The target was a cupin domain-containing protein.

Target sequence: MQITRSSTDTQKGPADWFTGDVYIDAVAAPAGTSTFAAAAVHFTPGARTAWHTHPHGQTIFVTEGVGLCQRENAPIEEIRPGDRVFFEPGENHWHGAAPNRFMLHIAMQQNDESGSPVTWGRHVTDEEYGDTPAGARAPAGSGTRATASSSTA

Starting minibinder sequence: MSSFEDFRRSQRFEFLIAMLRAIKRAFGTGEADAEFREEARRYLRRFRRRAGLTREELYEIVEEVLEED

A model of the two together, with the target as the first chain:
């Protein structure tokens, strides 16, 4: 039995793979014959992943705040505490916090044979993010932010 | 060296600052509603406890962020 206390080191999500400020606490790491990996991922308001895929899929479980997720060629979906999402193997997607909301989720996936859990793509642009379901609107002159959802189209 | 000074050198401190700046921006723009305020308070309380900070230590950091331009 190995206990890791909650005050241990955390990792800032790299700018290559995230927009905005994100931090990541390890929950489980591959060990021995286990390929399972899990992390607690904390998103500041408007922060999100790049587009990415997982070779064996990914499950996320929302524990706090309000999140957004989208698979390629589908509407953006809002996710709330208690919701869980399964992204299919090879399904290009992103997830993050809604505008003016933070979000925490547990992410869970299996690594592939090379030890890689993910293939990263391009960042989600502010325009793509602005198609999100709106929890709030940016005031005039506040800069670019997500507005009313256009994903329902 | 205190545990608080160790925390202030950590990546968790950097994330706390980023989160507080984002919260401050949301309140400053008038986009923070009551639901967001309650969620932010709950998140900061849990963060404080997990990070081993006293309330006074957290409030000191909050004041530092609020005094930023």
């Amino acid at each position: 039995m190995q206990i890791t206390r909650s005050s241990t080191d955390t990792q800032k999500g790299p700018a290559d793979w995230f927009t905005g400020d994100v931090y990541i606490d390890a929950v489980a790491a591959p060990a021995g014959t286990s390929t399972f990996a899990a992390a607690a991922v904390h998103f500041t308001p408007g922060a999100r992943t790049a587009w990415h895929t997982h070779p064996h899929g990914q499950t996320i479980f929302v524990t706090e705040g309000v999140g957004l997720c989208q698979r390629e060629n589908a509407p953006i979906e809002e996710i709330r505490p208690g919701d869980r999402v399964f992204f299919e193997p090879g399904e290009n997607h992103w997830h993050g916090a809604a505008p003016n909301r933070f979000m925490l989720h547990i992410a869970m996936q299996q690594n592939d044979e090379s030890g890689s859990p993910v293939t990263w793509g391009r960042h989600v642009t502010d325009e793509e993010y602005g198609d999100t379901p709106a929890g709030a609107r940016a005031p005039a002159g506040s800069g670019t932010r997500a507005t009313a959802s256009s994903s329902t189209a | 060296m205190s545990s608080f000074e160790d925390f202030r050198r950590s990546q968790r401190f950097e994330f706390l600052i980023a989160m507080l700046r984002a919260i401050k921006r949301a309140f400053g723009t008038g986009e923070a509603d009551a639901e967001f305020r309650e969620e932010a308070r709950r998140y900061l309380r849990r963060f404080r406890r997990r990070a081993g900070l006293t309330r006074e230590e957290l409030y000191e950091i909050v004041e530092e962020v609020l005094e930023e331009d």

All structures and binding outcomes described here were predicted by computer, and none was measured in an experiment.

The first step, F15I, was predicted to bind worse than the starting design, which remained the reference (the best design so far, on which each step was built). On the binder's second helix, Phe15 had rested against target Tyr23, His42 and Thr44. Ile15 kept Tyr23 and reached target Thr10 but left His42 and Thr44, while binder Arg12 and Tyr43 lost hydrogen bonds. A side chain that branches so near the backbone may have lacked the reach for this patch.

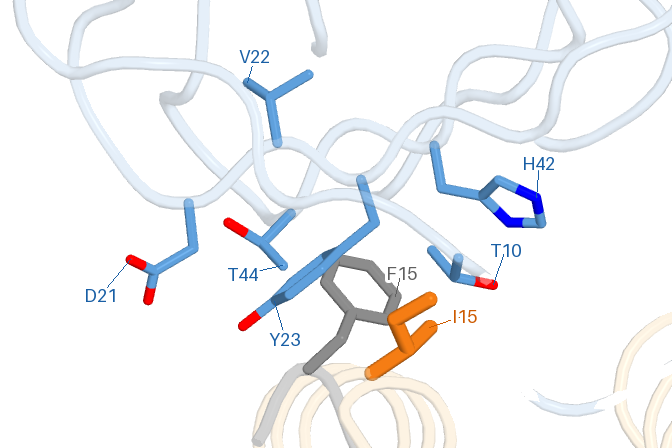
F15I is shown with the old side chain in gray, the new one in orange and target residues, including Thr10, Tyr23, His42 and Thr44, in blue. Throughout, dashed lines are the polar contacts of just the one model drawn; the text goes by what most predictions agree on, which may be fewer bonds.

With F15Y, predicted binding was about the same, and the reference kept Phe15. The tyrosine ring met the same target residues, Tyr23, His42 and Thr44, so its hydroxyl apparently fitted without adding much.

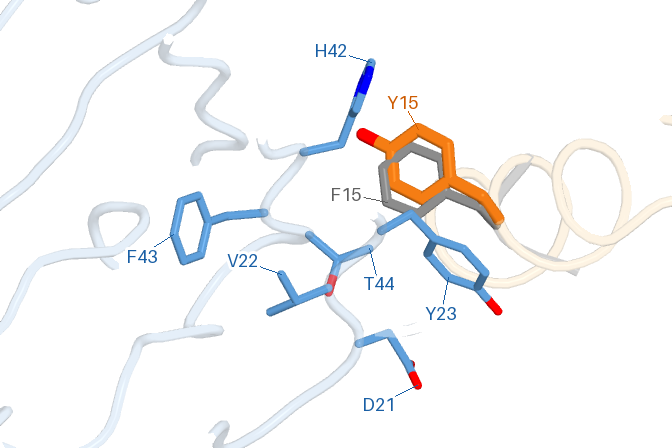
F15Y is shown with target Tyr23, His42 and Thr44.

A18Q, a turn further along the helix, also made little predicted difference and was not kept. Alanine and glutamine both lay against target Asp21, and the longer amide side chain found no hydrogen bond there.

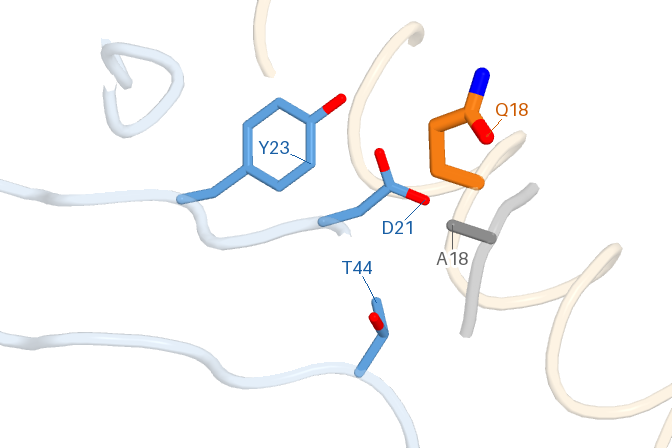
A18Q is shown beside target Asp21, Tyr23 and Thr44.

R50Y, on the third helix, was predicted to bind about as well as the reference and was set aside. Binder Arg50 had hydrogen-bonded to target Ser6 through its own backbone. Tyr50 leaned on Ser6 and bonded to that residue's backbone, in what seemed an even exchange.

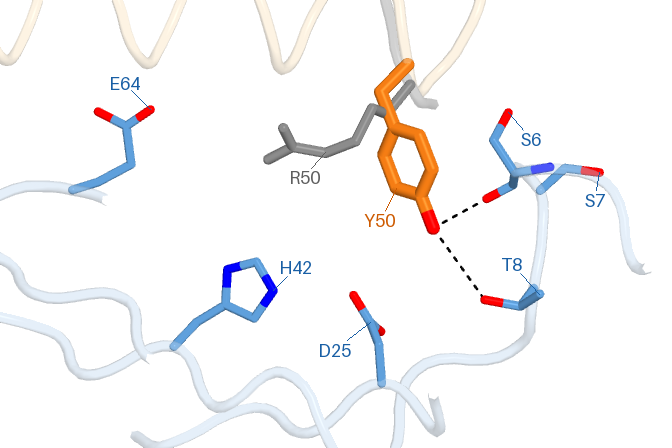
R50Y is shown with target Ser6, Thr8 and Asp25.

E39L was predicted to bind better and became the reference. Glu39, on the binder's third helix, had formed a salt bridge with target Arg101, whereas Leu39 settled against target Gly65 and Phe102. Covering this nonpolar surface may have been worth more, in this design, than an ion pair that had to compete with water.

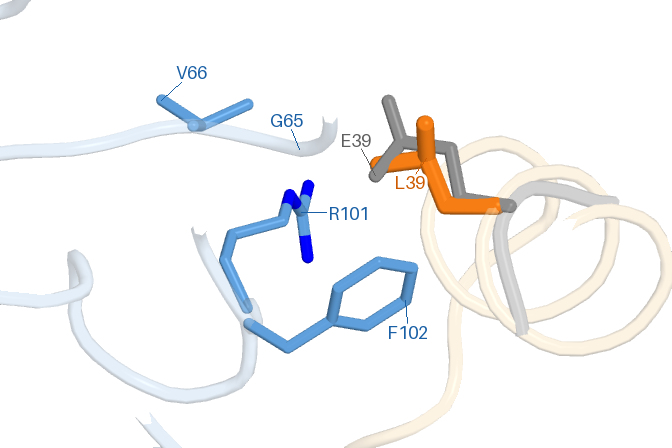
E39L is shown with target Gly65, Arg101 and Phe102.

Y43H left predicted binding essentially unchanged, so Tyr43 stayed. This third-helix tyrosine had touched target Phe102 and hydrogen-bonded to target His42. Histidine kept the Phe102 contact and bonded to target Glu64 instead, suggesting that a smaller polar ring could do similar work.

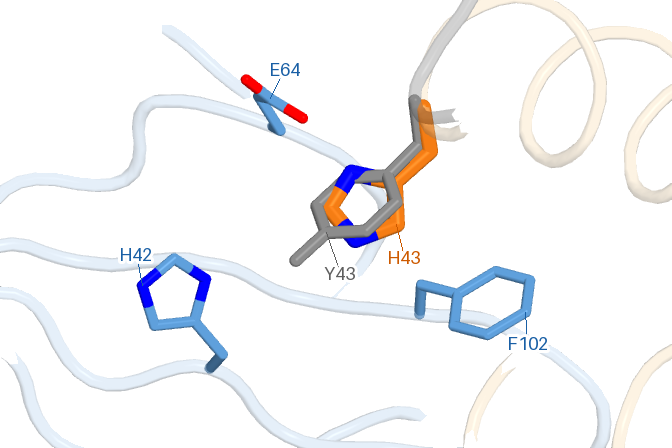
Y43H is shown with target His42, Glu64 and Phe102.

The E14S design was predicted to bind worse and was dropped. On the binder's second helix, both Glu14 and Ser14 only grazed target Tyr23, so the contacts did not explain the loss. Serine's weaker tendency to form a helix was one possible cause.

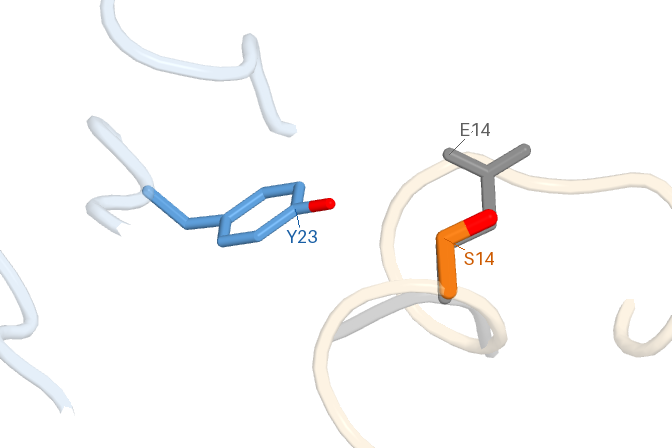
E14S is shown next to target Tyr23.

F15M gave a new reference, predicted to bind better. Met15 gave up target Thr44 but held Tyr23 and His42. Elsewhere, the backbones of binder Gln11 and Arg12 gained hydrogen bonds to target Asp9, and binder Tyr43 lost its bond to His42 while meeting target Leu104. Phenylalanine, tyrosine and methionine all reached His42 where isoleucine had not, which suggested that reach mattered more than a ring. Methionine's flexibility may also have eased the fit.

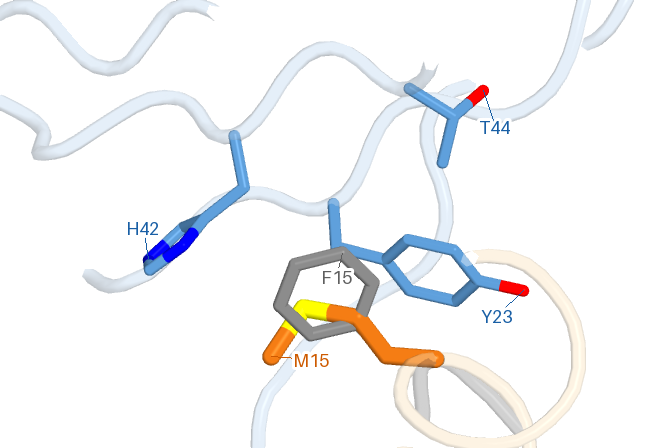
F15M is shown with target Tyr23, His42 and Thr44.

Y43I was predicted to bind far worse and was rejected. In the reference, binder Tyr43 lay against target Leu104. The mutant could not be placed on the target with any certainty, so there were no reliable new contacts to explain the result.

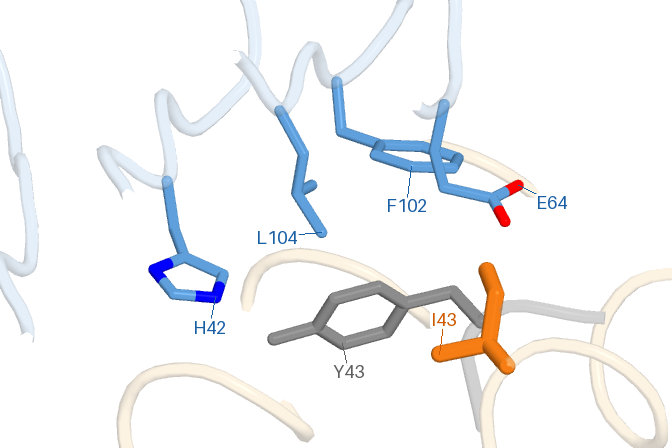
Y43I is shown with target His42, Glu64, Phe102 and Leu104.

A26I, on the second helix, was predicted to bind better and was carried forward. Binder Ala26 had scarcely reached target Asn100, while Ile26 sat against both Asn100 and target Pro45. The larger hydrophobic group probably filled unused space, enough to outweigh the loss of hydrogen bonds from binder Gln11 and Arg12 to the target's Thr8–Asp9 stretch.

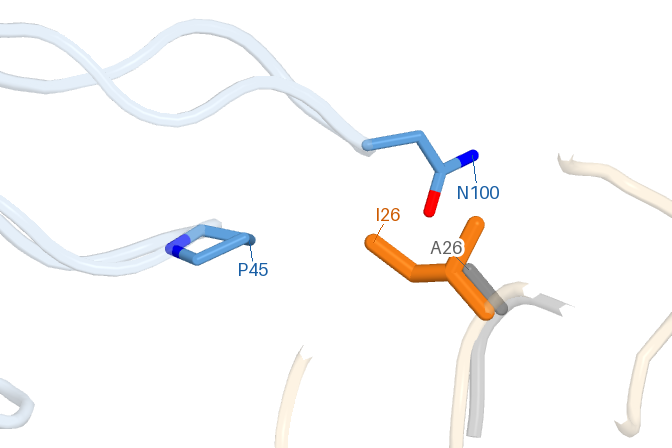
A26I is shown with target Pro45 and Asn100.

Predicted binding hardly moved with S10T, and the reference stood. Neither serine nor threonine at this binder loop position made lasting contact with the target. Neighbouring binder Gln11 gained a hydrogen bond to the backbone of target Lys12, without evident benefit.

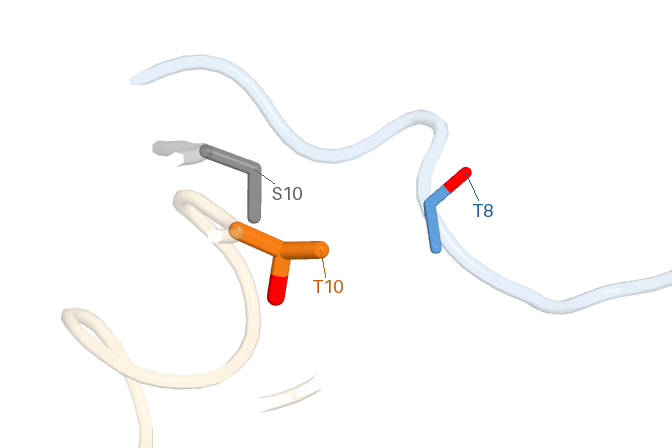
S10T is shown near target Thr8.

Q11K, on the second helix, was predicted to bind much like the reference and was not adopted. Lysine lay on target Thr10 as glutamine had. New hydrogen bonds from binder Glu14 to target Tyr23, and from the binder backbone at Arg50 to target Ser6, brought no clear gain.

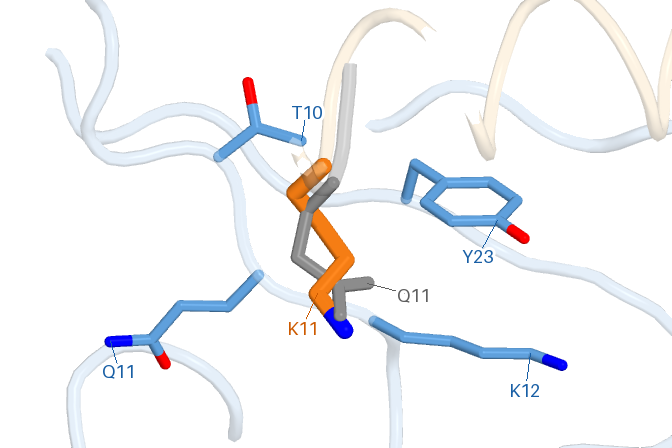
Q11K is shown with target Thr10, Lys12 and Tyr23.

Q11A was likewise neutral in the prediction, leaving binder Gln11 in place. Even alanine maintained the contact with target Thr10, so the outer part of this side chain appeared to contribute little.

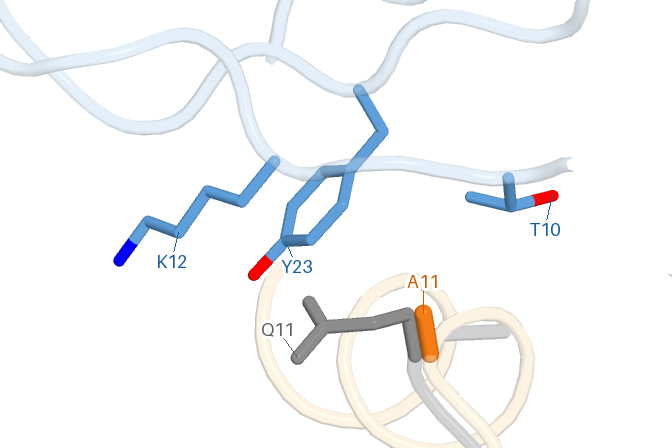
Q11A is shown with target Thr10, Lys12 and Tyr23.

The next step, L39E/A40S/Y43I/F47L, was predicted to bind better, and all four third-helix mutations entered the reference. The restored Glu39 gave up leucine's contact with target Gly65 and came near the like-charged target Glu64. However, it lay along target Arg101 and Phe102, forming a salt bridge with the former and a hydrogen bond to the latter's backbone. Ile43 kept tyrosine's contact with Phe102 and exchanged target Leu104 for Glu64. Position 40 still only brushed Phe102, and position 47 had no persistent target contact before or after.

On the second helix, binder Ala22 and Ile23 now also met Phe102, and binder Met19 moved from target Thr44 to His42. Salt bridges from binder Asp33 to target Arg101 and from binder Glu35 to target Arg80 were lost. Closer packing around Phe102 may have explained the gain, but no single mutation could be credited. Y43I alone had been predicted to bind far worse, and L39E undid an earlier improvement, so the value of these residues seemed to depend on their surroundings.

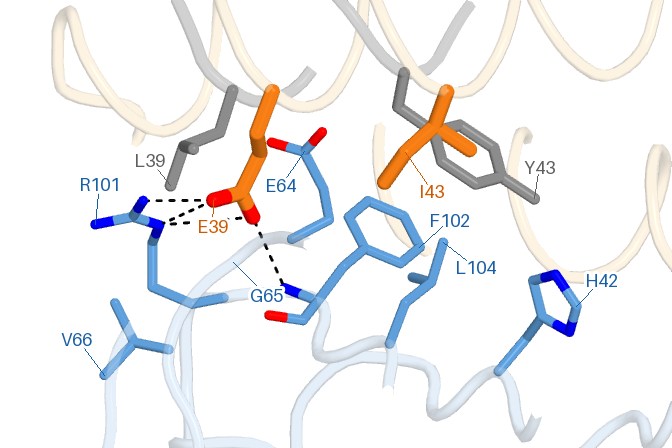
L39E/Y43I is shown with target Glu64, Gly65, Arg101, Phe102 and Leu104.

A34E had no appreciable effect on predicted binding and was not retained. Neither residue at this third-helix position engaged the target consistently, so the added charge had no obvious partner.

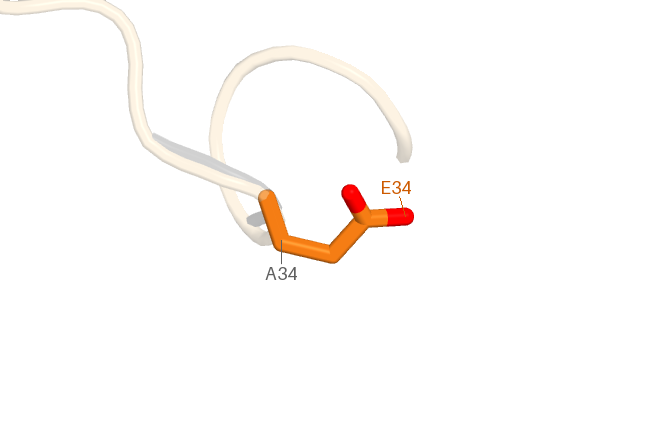
A34E is shown with no target residue close enough to draw.

With E35I, the design was predicted to bind far worse, and Glu35 stayed. This third-helix glutamate had formed a salt bridge with target Arg101, which isoleucine only skimmed. Binder Glu39 also stopped lying along Arg101, and binder Ile43 left target Glu64. The charge pair may therefore have helped to seat this part of the helix.

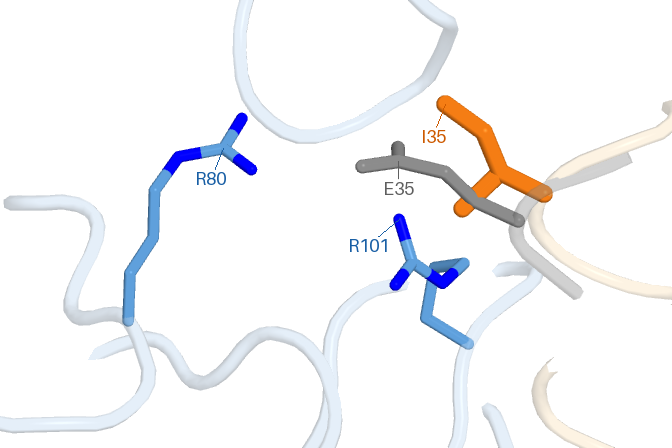
E35I is shown with target Arg80 and Arg101.

E39Y, too, was predicted to bind far worse and was discarded. Tyr39 touched only target Gly65, giving up glutamate's salt bridge, backbone hydrogen bond and packing at target Arg101 and Phe102. Binder Phe36 lost Arg101 as well. Since leucine had served here in an earlier background, lost charge was probably only part of the cause. The bulky ring, unlike either leucine or glutamate, failed to settle on Phe102.

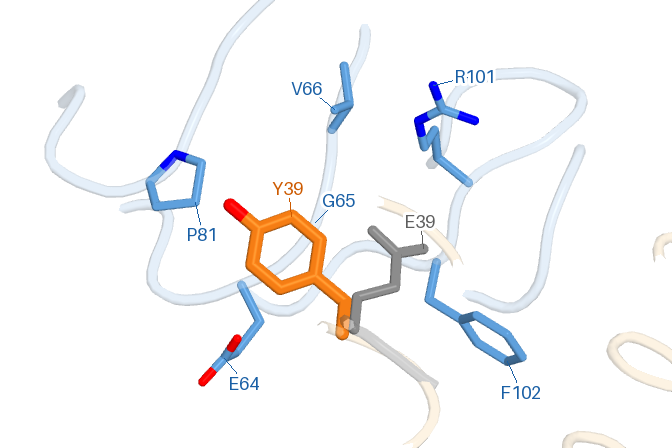
E39Y is shown with target Glu64, Gly65, Arg101 and Phe102.

E31P, in a binder loop, was predicted to bind about equally well and was not taken up. Glu31 had touched and hydrogen-bonded to target Asn100, whereas proline had no stable target contact. Binder Phe36 also left Asn100, but binder Glu35 regained its salt bridge with target Arg80, which may have compensated.

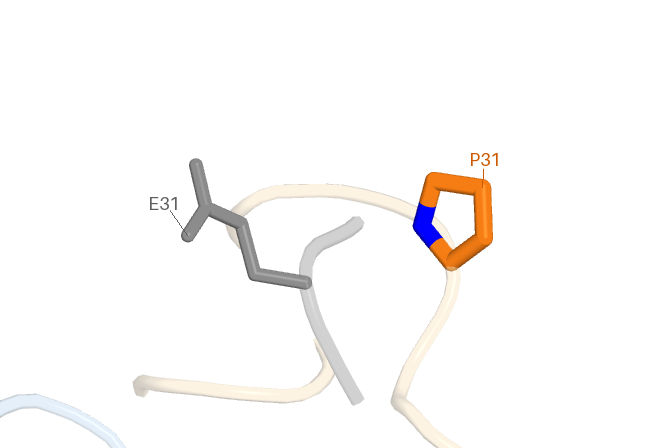
E31P is shown with the old binder laid onto the new pose and no target residue near enough to draw.

For F36L, predicted binding was far worse, and the reference kept Phe36. This third-helix ring had spanned target Asn100, Arg101 and Phe102, and leucine no longer reached Asn100. Binder Glu39 also lost its packing against Arg101, and binder Ile43 its contact with target Glu64. Because losing Asn100 had been tolerated with E31P, the cost more likely came from the smaller side chain unsettling the surrounding fit.

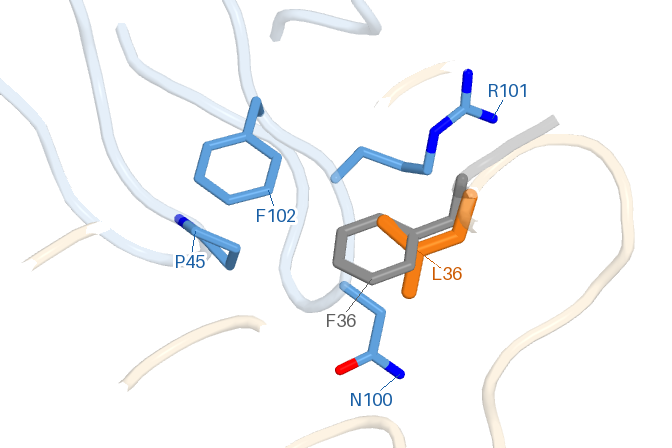
F36L is shown with target Pro45, Asn100, Arg101 and Phe102.

The best design overall was the reference produced by the four-mutation step. It differed from the start by F15M/A26I/A40S/Y43I/F47L, with position 39 back at glutamate. It was predicted to bind far better than the starting design, and its interface was modelled with confidence.

Final sequence: MSSFEDFRRSQRFEMLIAMLRAIKRIFGTGEADAEFREESRRILRRLRRRAGLTREELYEIVEEVLEED

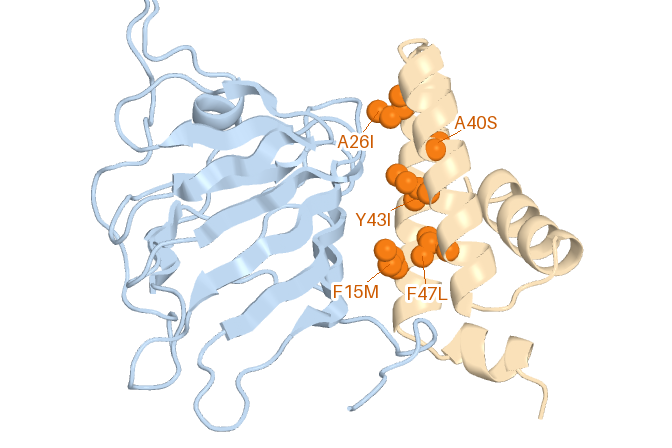
The whole final complex is shown with the target in pale blue, the binder in pale orange and side chains that differ from the start as orange spheres.

Overall, the predictions favored a binder that surrounded target Phe102 with nonpolar side chains, here Met19, Ala22, Ile23, Phe36 and Ile43, and offered target Arg101 acidic partners, here Glu35 and Glu39. They preferred a long, flexible hydrophobic residue at binder position 15 to reach target Tyr23 and His42, and isoleucine over alanine at 26 to cover target Pro45 and Asn100. Binder positions 39 and 43 were best chosen together: Leu39 suited a ring at 43, while Ile43 was favored only in the design that also carried Ile26, Glu39, Ser40 and Leu47. The substitutions tried at binder positions 10, 11, 18, 31, 34 and 50 mattered little. The predictions argued against serine at 14 and isoleucine at 15, and strongly against replacing the acid at 35 with isoleucine, shrinking the ring at 36 to leucine, placing tyrosine at 39 or introducing Ile43 on its own.